# Minibinder notebook: Ribosomal RNA large subunit methyltransferase H from an Acidobacteriota bacterium

Target sequence, possibly one domain of the full protein: MRLRILWVGRTKNTSIRALCTDYAGRLGHFLGCEIIETRDLARSRSLHGQALLSAEAEEIERYLPEGCRMIVLDAAGKQMSSPELARYLEDELTRGTRALTFVIGSPEGLDRRIRERARLRLSLGKMTWTHEMCRVLLLEQLYRAMCIIRNIPYHK

Starting binder: GRSPDEELSALYAYLYQAREDQEALDELRALIAADADDPDMAEALRLVDRLEAALAEQRRRGGGEDDPEIEDEIYDILHELHKTADRRRDRQQ

Every structure and every verdict on binding below was computed, the verdicts resting on a model's own scoring of the interface; nothing was measured at the bench.

## Round 1: leucine at 16, aspartate at 20

This round put leucine in place of Tyr16 and aspartate in place of Glu20, both on the binder's first helix. Predicted binding was tentatively much reduced, so the starting design remained the baseline. Tyr16 had packed against the target's Trp7, Arg17, Cys20, Ile35 and Glu37 and hydrogen-bonded to Thr11; Leu16 packed only on Glu37. Asp20 lost Glu20's salt bridge with the target's Arg10. Leucine, smaller and not aromatic, probably covered this patch poorly, but the pair was not separated.

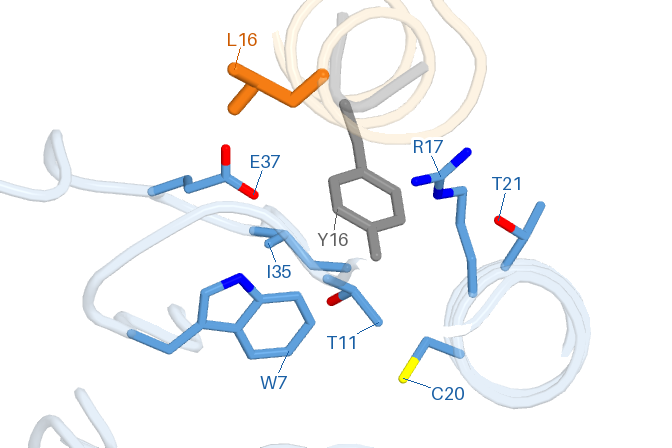
Leucine in place of the binder's Tyr16 (old side chain gray, new one orange), with target residues including Trp7, Arg17, Cys20 and Ile35 in blue. Here and below, any dashes link polar atoms that lie close in one sampled model; a bond that most other predictions lack is treated as absent in the text.

## Round 2: tyrosine at 8, asparagine at 13

Tyrosine took the place of Leu8 and asparagine the place of Ala13, again on helix 1. The model predicted a gain in affinity, and this design became the baseline. Ala13 had made no lasting contact, whereas the Asn13 side chain hydrogen-bonded to the backbone of the target's Thr21. Tyr8 found no stable partner yet, and Glu6 and Ser9 lost some contacts. The new polar link at 13 may have helped, since alanine's side chain cannot form one.

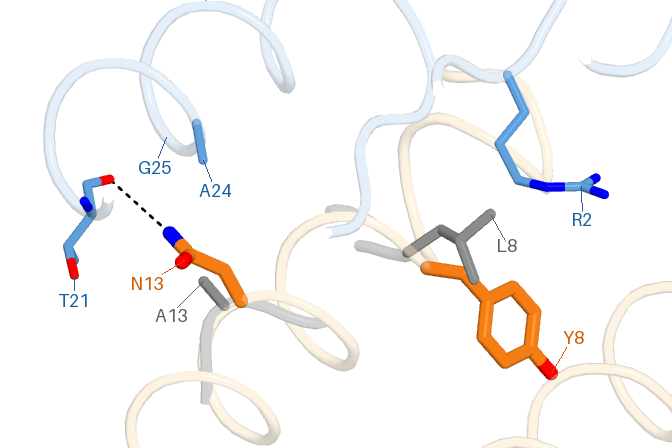
Asparagine in place of Ala13 and tyrosine in place of Leu8, with the target's Arg2, Thr21, Ala24 and Gly25.

## Round 3: asparagine at 5, threonine at 9, aspartate at 65

Three replacements came together: asparagine for Asp5 and threonine for Ser9 on helix 1, and aspartate for Glu65 in a loop. With them, the binder was predicted to grip the target better, and it became the new baseline. Asp5 had a salt bridge with the target's Arg2; Asn5 instead hydrogen-bonded to the backbone of Phe30 and Gly32 and packed on Leu31 and Gly32. Thr9 kept its predecessor's bond to the backbone of Cys33 and added packing there and on Gly28, plausibly through its extra methyl group. Asp65 kept salt bridges with Arg10 and Arg43 and added Lys12. Tyr8 now touched Arg2 and Glu34. No single change can claim the gain.

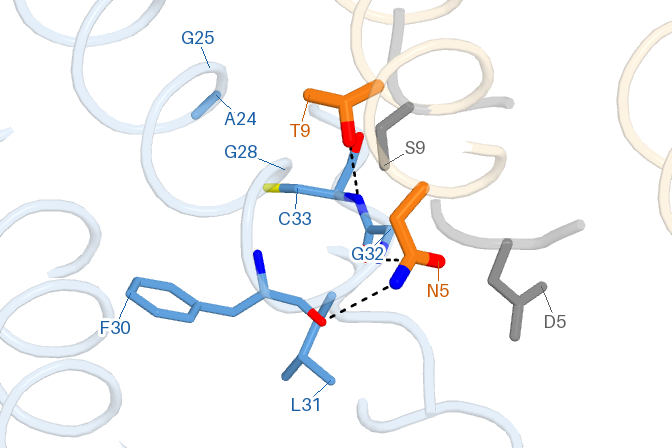
Threonine in place of Ser9 and asparagine in place of Asp5, near the target's Gly28, Phe30, Leu31, Gly32 and Cys33.

## Round 4: arginine at 5, serine at 13, glutamine at 82

Next came arginine in place of Asn5, serine in place of Asn13, and glutamine in place of His82 on helix 4. The computed result was a loss of binding, and the baseline stood. Arg5 kept the bond to the backbone of Phe30 but lost the one to Gly32. Ser13 made only slight contact with Thr21, perhaps because its side chain is shorter. Gln82 actually gained contacts, with the target's Glu34 and Ile36, so the losses elsewhere presumably outweighed them.

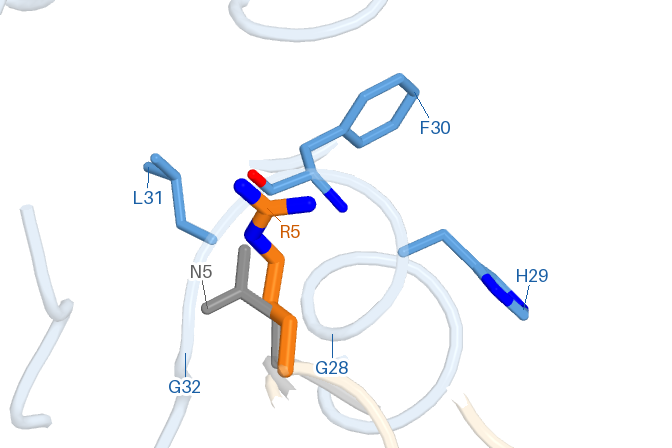
Arginine in place of Asn5, with the target's Gly28, His29, Phe30, Leu31 and Gly32.

## Round 5: aspartate at 20, glycine at 72

Aspartate replaced Glu20 on helix 1, and glycine replaced Asp72 on helix 4. Per the model, recognition of the target was probably left intact, and the baseline was kept. Asp20 held salt bridges with the target's Arg10 and Arg17. Gly72 gave up those Asp72 had made with Arg39 and Arg45, and nearby Asp76 lost its own with Arg39. The charge preserved at 20 may have cushioned the loss at 72. Aspartate's tolerance here also shifts suspicion for round 1 toward Leu16, though the baseline had changed since.

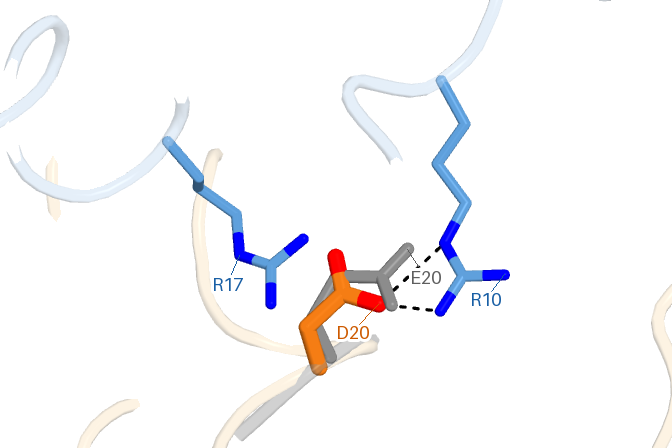
Aspartate in place of Glu20, beside the target's Arg10 and Arg17.

## Round 6: histidine at 16, serine at 66, tyrosine at 79

Histidine went in for Tyr16, serine for the loop residue Asp66, and tyrosine for His79 on helix 4. Binding was predicted to be tentatively unchanged, and the baseline stayed. His16 kept packing only on the target's Ile35 and Glu37. Ser66 lost a salt bridge with Arg43, while Tyr79 packed on Arg62 and Tyr63 just as His79 had. His82 gained a hydrogen bond to Glu34, but the contacts do not really explain how so much lost packing came at no predicted cost.

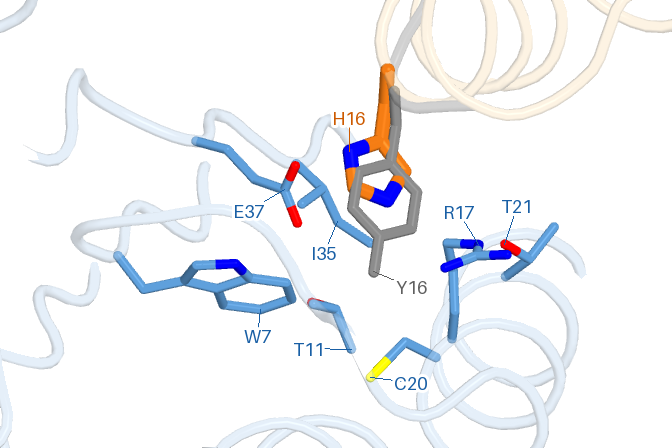
Histidine in place of Tyr16, with the target's Trp7, Thr11, Arg17, Cys20, Ile35 and Glu37.

## Round 7: lysine at 66, serine at 89

Here lysine replaced Asp66 and serine replaced Arg89, near the end of helix 4. Predicted affinity came out at parity, leaving the baseline in place. Lys66 made no lasting contact where Asp66 had paired with the target's Arg43. Arg89 had bridged to Glu34 while crowding the like-charged Arg2; Ser89 kept just a hydrogen bond from its own backbone to Arg2. Relief from that repulsion may have offset the lost salt bridge.

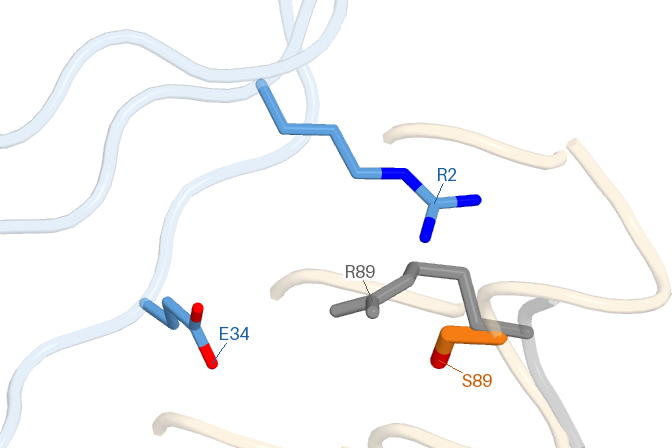
Serine in place of Arg89, with the target's Arg2 and Glu34.

## Round 8: glutamine at 12, asparagine at 17

Glutamine took the place of Tyr12 and asparagine the place of Gln17, both on helix 1. With this pair, the binder was predicted to grip the target better, and the baseline moved to this design. Tyr12 had packed on the target's Glu34; Gln12 did too and added a hydrogen bond. Asn17 kept Gln17's bond to Thr21 and gained one to the target's Arg17. These polar side chains probably suited their polar and charged neighbors, though Asp65 and Asp66 each lost a salt bridge and Asp90 gained one with Arg98.

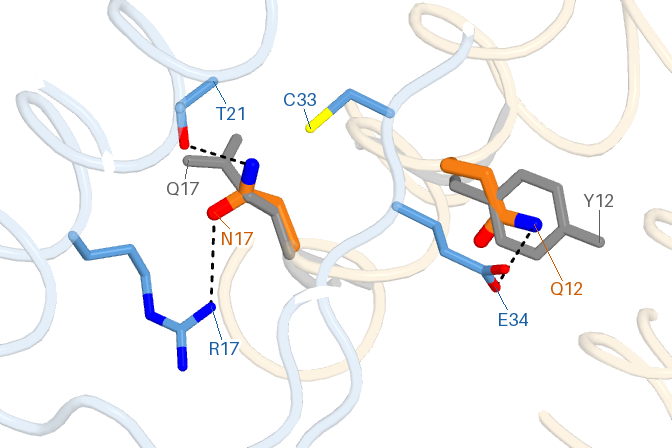
Asparagine in place of Gln17 and glutamine in place of Tyr12, with the target's Arg17, Thr21, Cys33 and Glu34.

## Round 9: glutamate at 65, glutamine at 86

Glutamate replaced the loop's Asp65, and glutamine replaced Asp86 on helix 4. The expected result was no change in binding, so the baseline held. Glu65 still bridged to the target's Arg10 and traded Arg43 for Lys12, while Asp66 picked up Arg43. Gln86 swapped an unfavorable closeness to Glu34 for a hydrogen bond with it. Keeping a negative charge at 65 probably mattered more than its exact length.

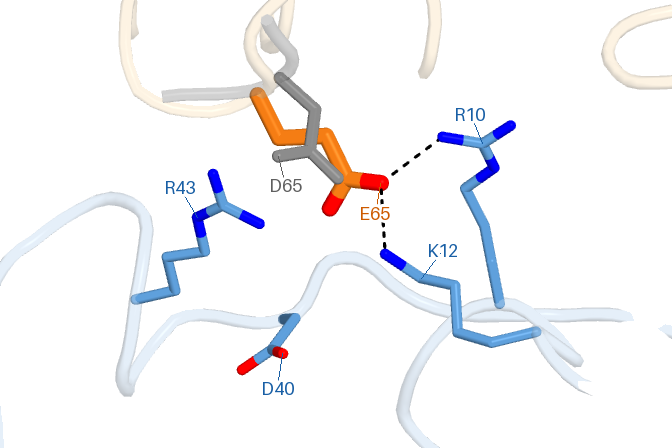
Glutamate in place of Asp65, with the target's Arg10, Lys12, Asp40 and Arg43.

## Round 10: leucine at 5, phenylalanine at 16, leucine at 19

On helix 1, leucine replaced Asn5, phenylalanine replaced Tyr16, and leucine replaced Arg19. The model judged that recognition of the target was probably impaired, and the baseline was unchanged. Leu5 lost both bonds to the target's backbone and packed only on Leu31. Phe16 preserved all of Tyr16's packing but, lacking the hydroxyl, lost the bond to Thr11. Leu19 still packed on Arg10. Lost polar contacts probably contributed, but the share of each replacement is unknown.

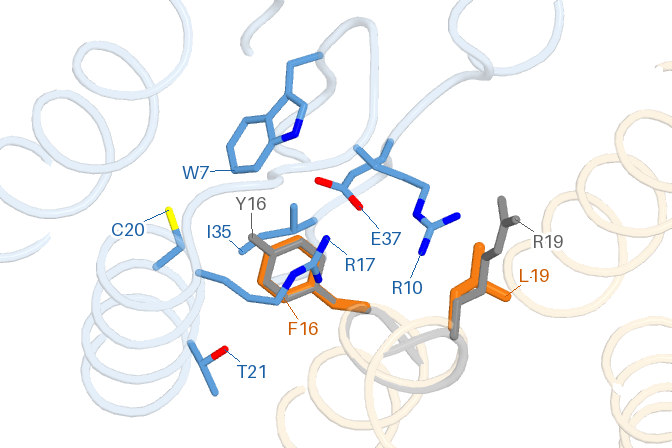
Phenylalanine in place of Tyr16 and leucine in place of Arg19, with the target's Trp7, Arg10, Arg17, Cys20 and Ile35.

## Round 11: leucine at 5, arginine at 13

Leucine again replaced Asn5, this time with arginine in place of Asn13. Predicted binding was tentatively unchanged, and the baseline remained. Leu5 showed the same losses as in round 10, and Arg13 packed on the target's Thr21 without the hydrogen bond. Glu6 also lost its contacts with Gly28 and His29. New contacts from Thr9, Asp65 and Asp72 may have compensated. Leu5 therefore cannot be assumed to explain the previous round by itself.

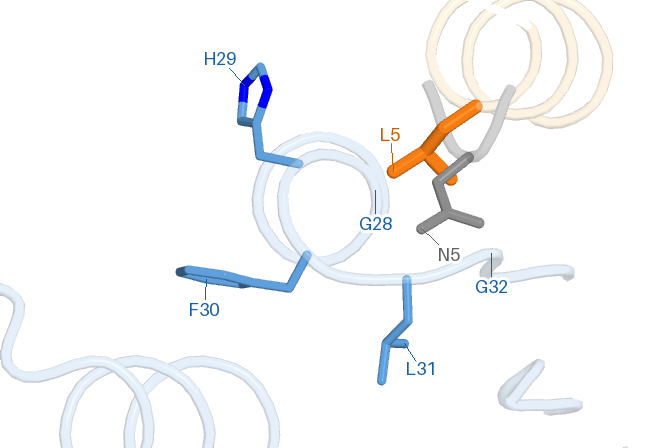
Leucine in place of Asn5, with the target's Gly28, His29, Phe30, Leu31 and Gly32.

## Round 12: methionine at 9, tryptophan at 72, aspartate at 75

Methionine replaced Thr9 on helix 1, while tryptophan replaced Asp72 and aspartate replaced Tyr75 on helix 4. The model predicted a large loss of affinity, and the baseline stood. Met9 packed on the target's Gly32 and Cys33 but lost the bond to the backbone of Cys33. Trp72 packed on Arg39 and Ser44 in place of two salt bridges, and Asp75 no longer reached Thr38. Asn5 also lost its listed contacts. Uncharged tryptophan could not replace Asp72's pairing with arginines, one likely cost among several.

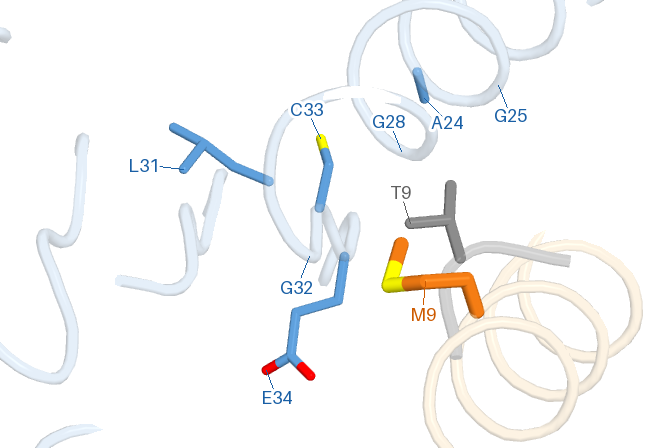
Methionine in place of Thr9, with the target's Gly28, Leu31, Gly32, Cys33 and Glu34.

## Round 13: leucine at 13, phenylalanine at 75, glutamine at 89

Leucine replaced Asn13, phenylalanine replaced Tyr75, and glutamine replaced Arg89. This binder was predicted to grip the target about as well as before, so the baseline was retained. Leu13 lost the bond to the backbone of Thr21 but packed on Thr21, Ala24 and Ile35. Phe75 kept Tyr75's packing on Thr38 and Arg39 and added Arg10, and Gln89 still packed on Arg2. Greasy packing at 13 may have made up for the missing polar link.

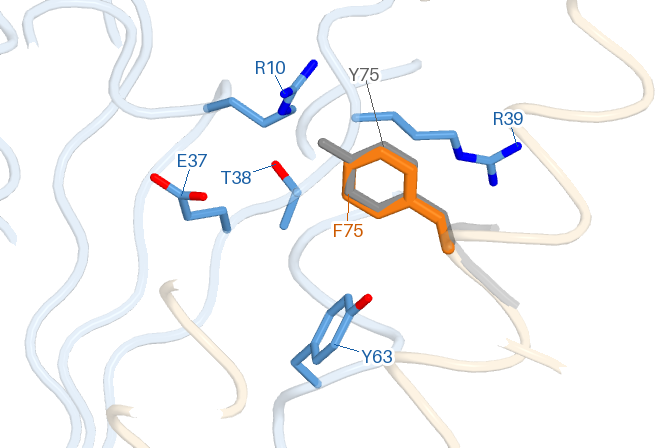
Phenylalanine in place of Tyr75, with the target's Arg10, Thr38, Arg39 and Tyr63.

## Round 14: glutamine at 5, tyrosine at 90

Glutamine replaced Asn5, and tyrosine replaced Asp90 near the binder's end. The computed outcome was a loss of binding, and the baseline did not move. Gln5, despite carrying the same amide group, lost both bonds to the target's backbone and kept only the packing on Leu31. Tyr90, having no negative charge, could not keep the salt bridges with Arg2 and Arg98. Either change could have contributed.

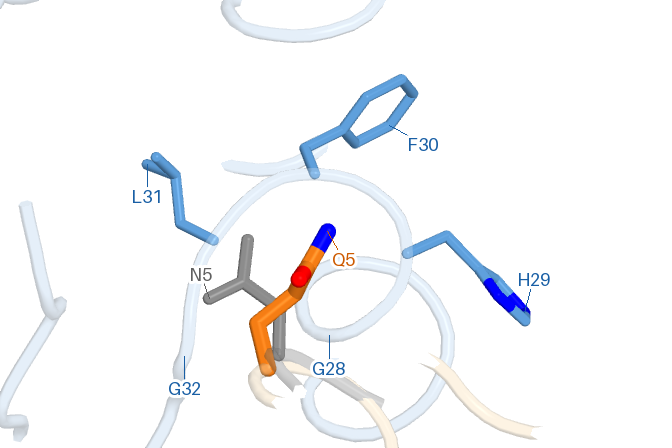
Glutamine in place of Asn5, with the target's Gly28, His29, Phe30, Leu31 and Gly32.

## Round 15: valine at 5, aspartate at 17, phenylalanine at 19

Valine replaced Asn5, aspartate replaced Asn17, and phenylalanine replaced Arg19, all on helix 1. Per the model, recognition of the target was probably badly impaired, and the baseline was kept. Val5 made no lasting contact. Asp17 held on to Thr21 but lost its side chain's bond to the target's Arg17, while Phe19 still packed on Arg10. Glu6 lost its contacts with Gly28 and His29. Valine's small, nonpolar side chain could not replace asparagine's hydrogen bonds, which was probably part of the cost.

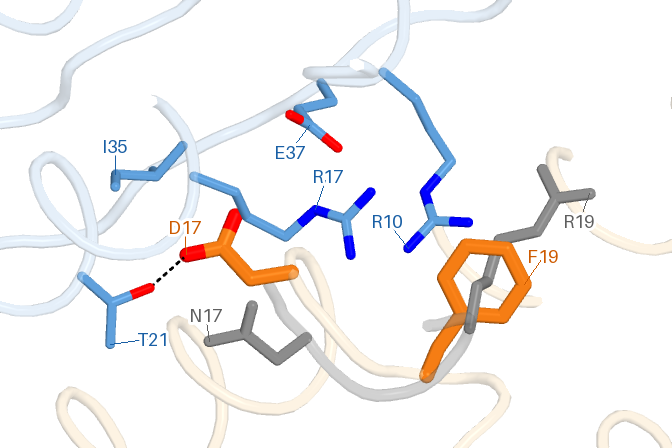
Aspartate in place of Asn17 and phenylalanine in place of Arg19, with the target's Arg10, Arg17, Thr21, Ile35 and Glu37.

## The best design

The design from round 8 finished as the overall best, predicted to bind far better than the start. It carries Asn5, Tyr8, Thr9, Gln12, Asn13, Asn17 and Asp65.

Final binder: GRSPNEEYTALQNYLYNAREDQEALDELRALIAADADDPDMAEALRLVDRLEAALAEQRRRGGGDDDPEIEDEIYDILHELHKTADRRRDRQQ

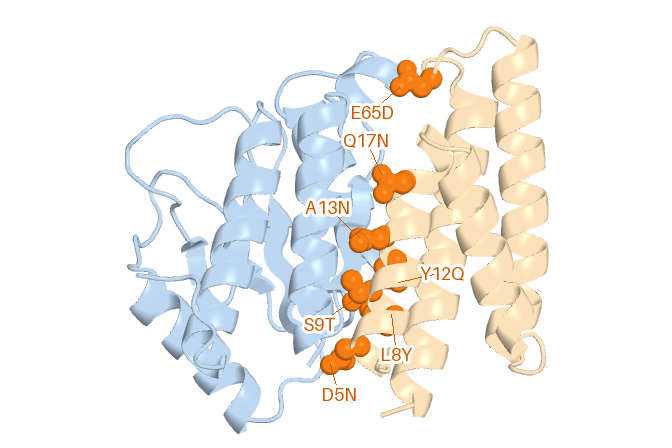
The whole final complex, target pale blue and binder pale orange, with side chains that differ from the start as orange spheres.

## What this target wants from a binder

The predictions favor a first helix that mixes one aromatic anchor with well-placed polar side chains. At 5, asparagine reached the target's backbone at Phe30 and Gly32; arginine, glutamine and valine appeared only in losing rounds, and leucine lost once and tied once. At 9, threonine's small polar side chain looks safer than methionine. At 12 and 17, glutamine and asparagine suited Glu34, Thr21 and Arg17. Position 13 accepted asparagine, arginine or leucine, while serine appeared in a losing round.

Tyr16 fills the pocket around Trp7, Cys20 and Ile35. Leucine there looks risky; histidine was tolerated, and phenylalanine's part in a loss remains unresolved.

The target's many arginines favor acidic partners at 20, 65, 72, 76 and 90, though glycine at 72 was tolerated and 76 was never varied. An aromatic at 75 is the safer choice. Positions 66, 86 and 89 appear forgiving. What to avoid, on this evidence, is giving up several polar or charged contacts at once for greasy side chains. Because replacements always came in groups, these remain leanings to test one at a time.